Nanobody variants against archaeal ribosomal protein eS17

The target is the small ribosomal subunit protein eS17 from Archaea.

Target sequence: MGNVKPAYIKRLALELLEKFPDEFSKDFEKNKVLVTKLSTISTKNIRNRVAGYITRIVEDRKKENEEES

Starting nanobody, numbered sequentially along the chain: ELQLVESGGGLVQAGGSLTVSCAASGRNFSIYNLGWSRQAPGKERELVAGISSRGRTTYADSVKGRFTISRDNAKNTLYLQMNSLKPEDTAMYYCAATMDGNIRNLRLDDFRYWGQGTQVTVSG

Every structure and outcome here is a computed prediction, and none has been confirmed by experiment.

The first variant carries the binder mutations R56→Y and Y113→N, and predicted binding worsens greatly. In the starting design, R56 in CDR2 rests against target E64, while Y113 in CDR3 lies against target E18 and hydrogen-bonds to it. The variant cannot be placed reliably on the target, so there are no new contacts to interpret. The starting design remains the parent sequence, the best so far and the basis of the next variant.

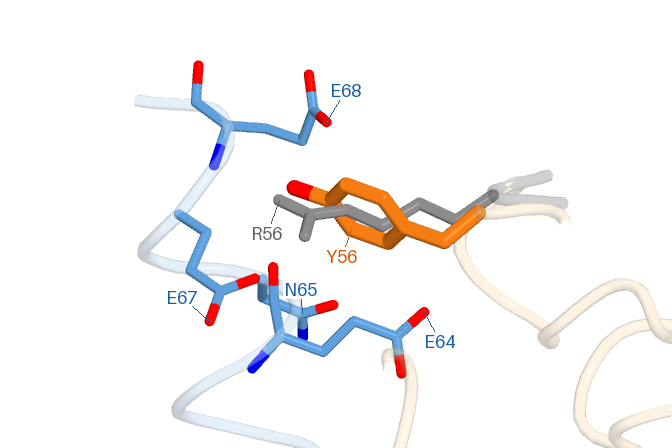
R56→Y, overlaid on the earlier pose near target E64, N65, E67 and E68, with the old side chain gray, the new one orange and target residues blue. Here and below, any dashes link polar atoms that lie close in one sampled model; the text counts only contacts that most of the models share.

The D100→A, N102→H variant is predicted to bind more strongly. In CDR3, D100 contacts target L14 and I57 and hydrogen-bonds to target Y53, whereas alanine only grazes the surface. Histidine 102 trades asparagine's contact with target D60 for E64 and E67, hydrogen-bonding to the latter. Removing a charge beside hydrophobic residues may help, as may the histidine's reach, but the effects cannot be separated. Both mutations enter the parent sequence.

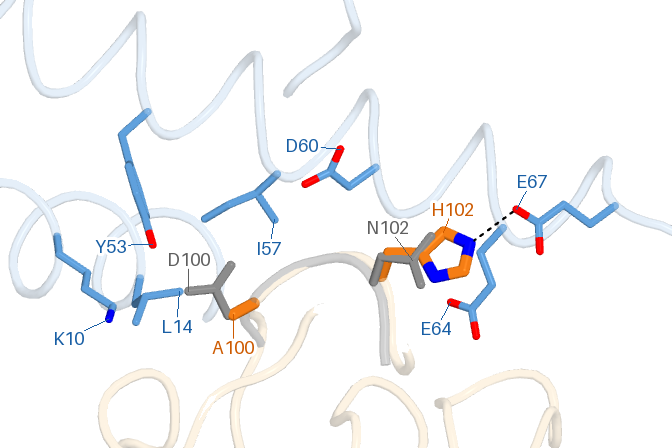
D100→A and N102→H, with target L14, Y53, I57, D60, E64 and E67.

The binder with S53→W roughly matches the parent sequence in predicted binding. This CDR2 serine hydrogen-bonds to target R61, and tryptophan leans against that arginine instead. Elsewhere, binder A100 gains contact with target L14, while binder D109 loses its salt bridge to target K10. Gains and losses may cancel, and serine stays.

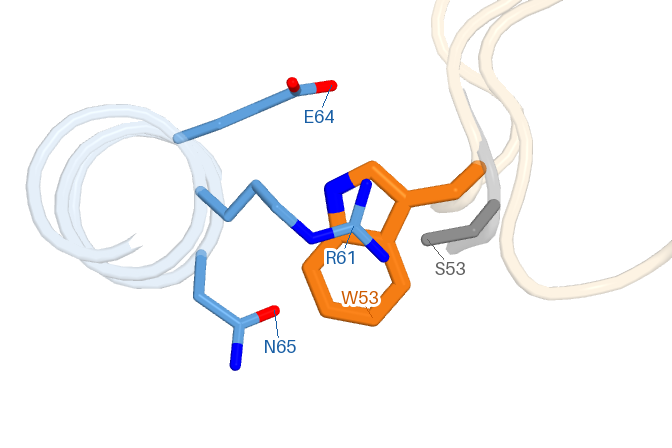
S53→W beside target R61, E64 and N65.

The prediction for R112→L is that it strengthens binding. This CDR3 arginine forms a salt bridge with target E18, but also sits close to the positive charge of target R11. Leucine keeps contact with target L14 and E18, settles against R11 and adds a backbone hydrogen bond to it. Relief from repulsion, with a nonpolar side chain beside L14, plausibly outweighs the lost salt bridge. L112 is carried forward.

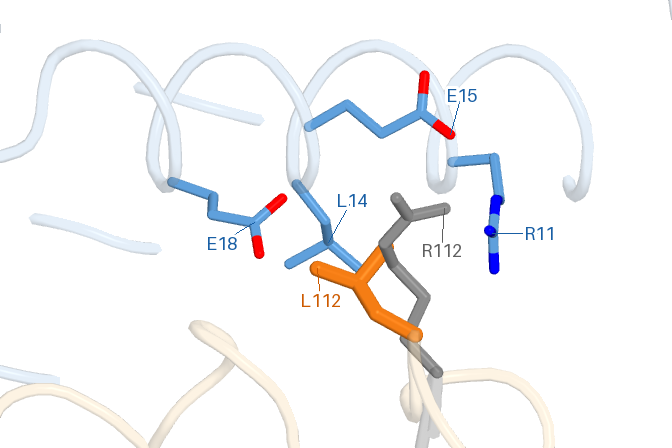
R112→L among target R11, L14, E15 and E18.

With R54→N and D109→Y, modelled binding falls sharply. In CDR2, arginine's contact with target N65 becomes a hydrogen bond from asparagine, which also meets target E68. In CDR3, tyrosine touches target K10 but cannot replace aspartate's salt bridge, and binder L112 loses its backbone bond to target R11. The missing charge pair is a reasonable suspect, though neither mutation is tested alone.

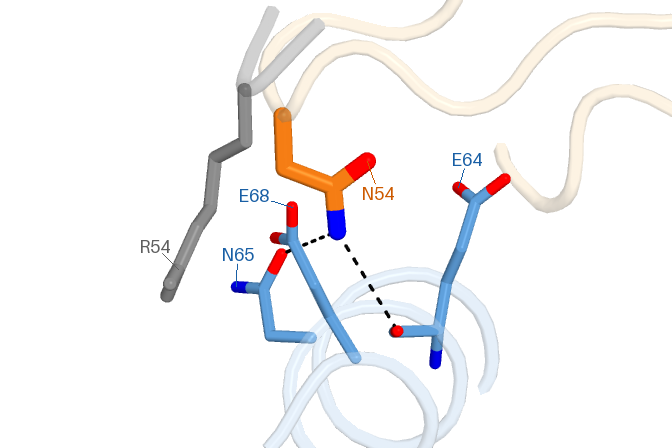
R54→N near target E64, N65 and E68.

The N33→E, R104→N variant is expected to bind far less strongly. In CDR1, glutamate turns a glancing contact with target R61 into a salt bridge. However, CDR3 position 104 gives up its salt bridge to target E67 and finds no stable partner. Binder S53 also loses its hydrogen bond to target R61, and binder R56 its salt bridge to target E68. An attractive new pair apparently cannot repay these wider losses.

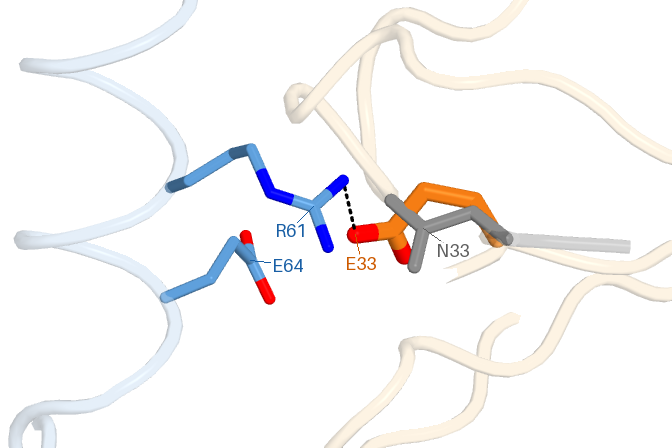
N33→E beside target R61 and E64.

The binder with G101→A and F111→L, both in CDR3, falls far short of the parent sequence in the prediction. Both original residues only brush the target, whereas alanine meets target D60 and leucine makes a backbone hydrogen bond to target R11. Yet binder R56, H102 and I103 lose polar links to target E68, E67 and E64, respectively. Glycine may allow a loop shape that a side chain disturbs, although the leucine could also be responsible.

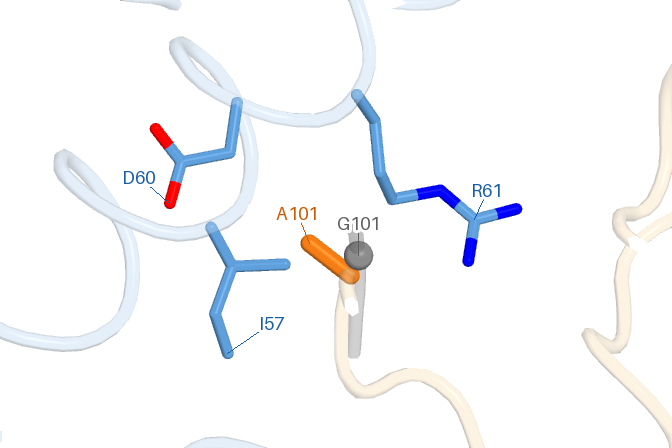
G101→A near target I57, D60 and R61.

The expectation for H102→Y with D110→Q is much weaker binding. Tyrosine reproduces histidine's contacts with target E64 and E67, including the hydrogen bond. Further along CDR3, glutamine exchanges aspartate's salt bridge to target K10 for a hydrogen bond to target Y53. This suggests, without isolating the cause, that negative charge facing K10 matters.

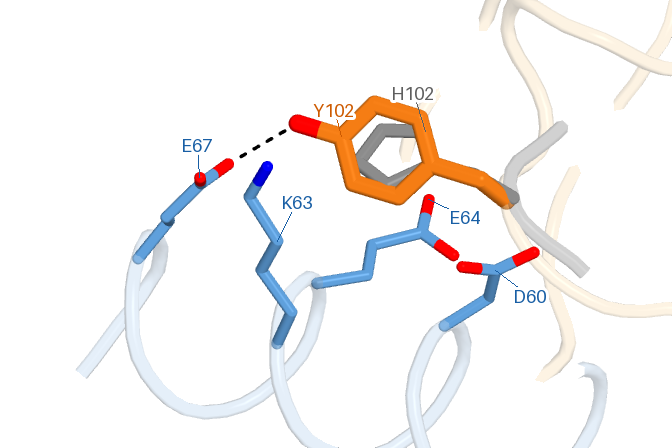
H102→Y with target D60, K63, E64 and E67.

With H102→K and L112→M, computed binding improves. Lysine lets go of target E67 and lies along target D60 and E64, an acidic patch that should suit its charge, although no salt bridge appears. Methionine keeps leucine's contacts with target L14 and E18 but loses those with R11. The contacts alone do not explain the gain or assign it to either mutation. Both join the parent sequence.

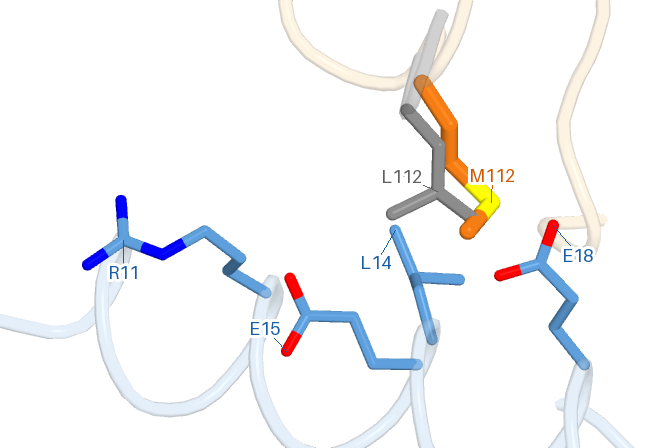
L112→M among target R11, L14, E15 and E18.

The Y32→L, Y113→I variant is predicted to bind much less strongly. In the parent sequence these tyrosines, from CDR1 and CDR3, each press against target E18 and hydrogen-bond to it. Leucine and isoleucine have neither the ring nor the hydroxyl, which may be the problem, but the modelled complex is too uncertain to show what they do.

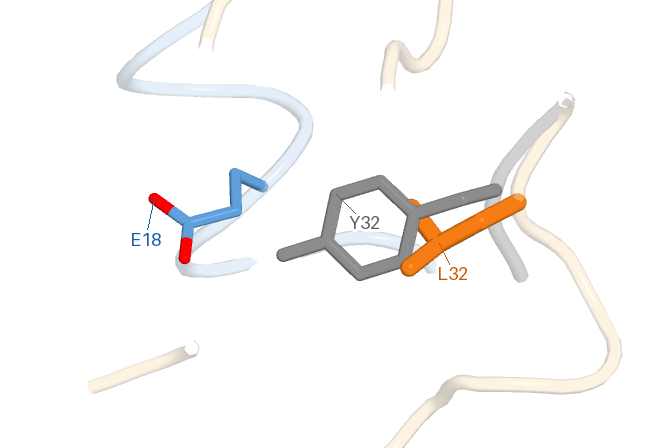
Y32→L beside target E18.

The binder with Y32→E underperforms the parent sequence by a wide predicted margin. Glutamate removes the tyrosine's hydrogen bond and puts a negative charge next to target E18, so repulsion is a likely contributor. Binder E1 and M112 also lose their contacts with E18, and a new salt bridge to it from binder R27 does not compensate.

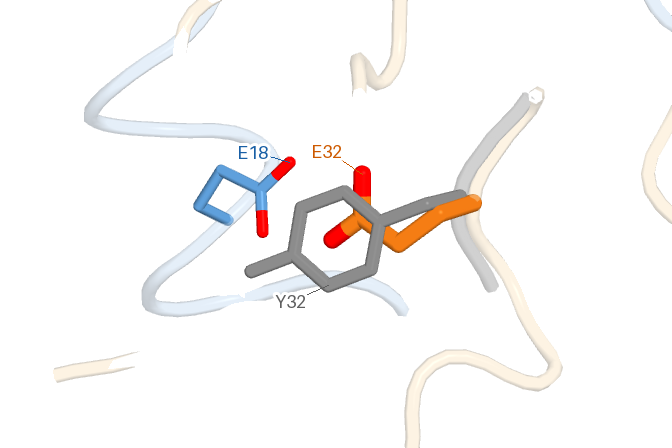
Y32→E beside target E18.

The prediction for R56→N with I103→N is a large loss of binding. In the parent sequence, R56 hydrogen-bonds to the target backbone at E64 and N65 and lies against target E67 and E68. I103 in CDR3 holds target E64 through close contact and a backbone hydrogen bond. Short, neutral asparagines may serve this acidic stretch poorly, but no dependable binding arrangement emerges to check that idea.

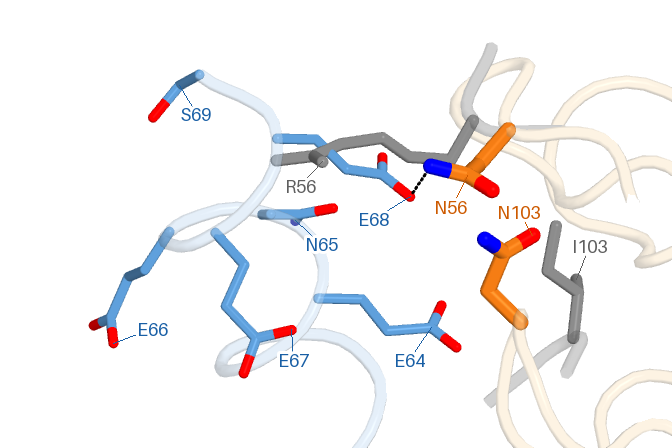
R56→N and I103→N along target E64 through S69.

With S53→W and R56→G, modelled binding worsens greatly. Tryptophan replaces serine's hydrogen bond with contact against target R61 and N65. Glycine keeps none of arginine's interactions, and binder I103 loses its hold on target E64. Since S53→W alone makes little difference in an earlier parent sequence, removing R56 is the likelier cause.

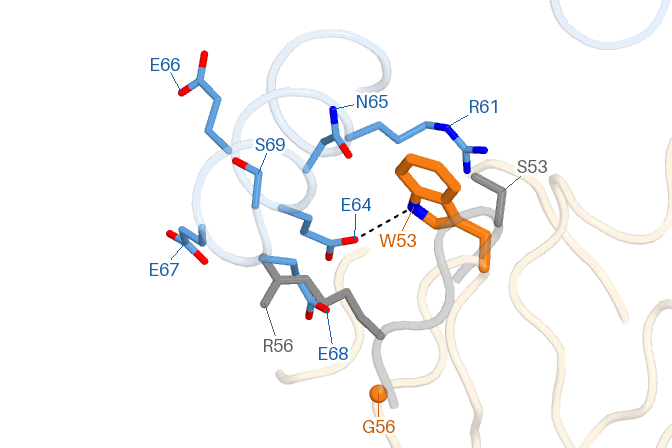
R56→G and S53→W, with target R61 and E64 through S69.

The Y32→R, Y113→H variant is expected to bind less strongly. Both new side chains stay against target E18, arginine forming a salt bridge and histidine preserving a hydrogen bond. The binder's framework residue E1 loses its backbone bond to E18, but the contacts otherwise look favorable and do not readily explain the decline.

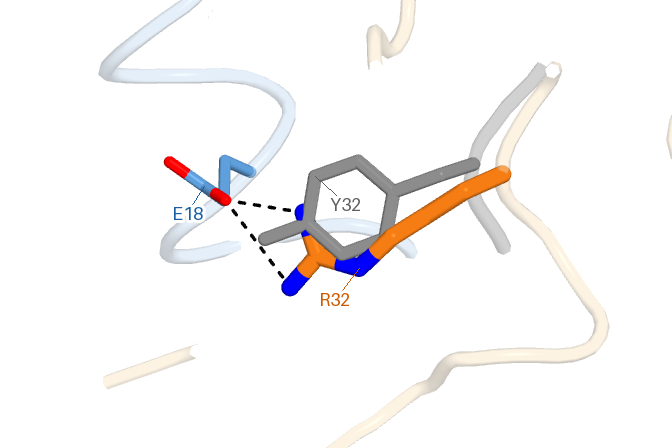
Y32→R beside target E18.

The binder with Y32→Q and G101→Y trails the parent sequence badly in predicted binding. Glutamine scarcely reaches target E18, which the original tyrosine hydrogen-bonds to. Y101 spreads over target D60, R61 and E64, where glycine makes little contact, while binder I103 loses its grip on E64. Both a loosened E18 site and a crowded CDR3 could contribute.

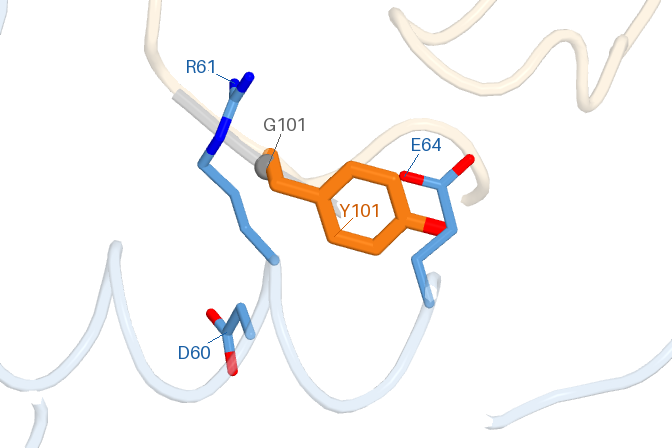
G101→Y near target D60, R61 and E64.

The expectation for Y113→H alone is essentially unchanged binding. Like tyrosine, histidine offers a ring and a hydrogen bond to target E18. Binder E1 again loses its backbone bond, which therefore seems dispensable. This points to Y32→R as the main liability in the earlier pairing with Y113→H. The parent sequence keeps Y113.

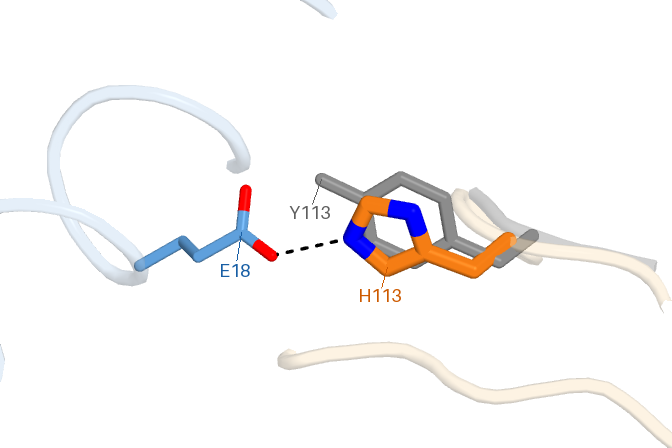
Y113→H beside target E18.

The best design overall comes from the H102→K, L112→M variant. It differs from the start by D100→A, N102→K and R112→M, all in CDR3, and is predicted to bind far better, with a confidently modelled interface.

Final sequence: ELQLVESGGGLVQAGGSLTVSCAASGRNFSIYNLGWSRQAPGKERELVAGISSRGRTTYADSVKGRFTISRDNAKNTLYLQMNSLKPEDTAMYYCAATMAGKIRNLRLDDFMYWGQGTQVTVSG

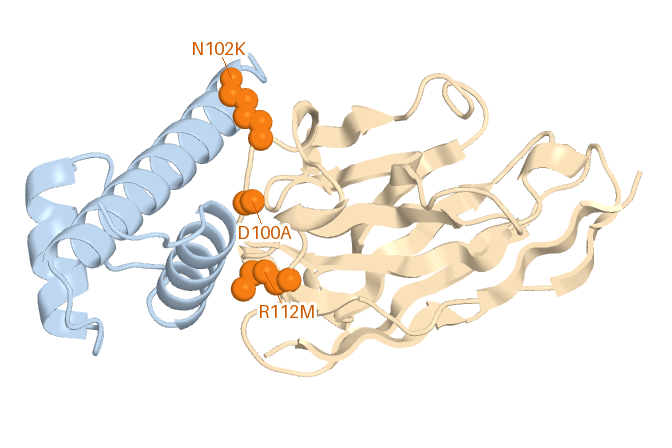
The whole final complex, with the target pale blue, the binder pale orange and side chains that differ from the start as orange spheres.

Against this target, the predictions favor hydrogen-bonding rings around target E18: tyrosine at binder position 32, and tyrosine or histidine at 113. Beside target R11 and L14, they favor a nonpolar leucine or methionine at binder position 112 over arginine.

The other preferences rest on paired mutations and are less certain. Binder D109 and D110 supply negative charge to target K10, while binder R56, K102 and I103 cover the target's acidic stretch from D60 to E68 with long basic side chains and a hydrophobic one. Small residues, alanine and glycine, appear to suit binder positions 100 and 101. The predictions argue against placing an acid beside target E18, removing the charges that face target K10, shortening binder R56 or enlarging binder G101, even when the variant gains a contact elsewhere.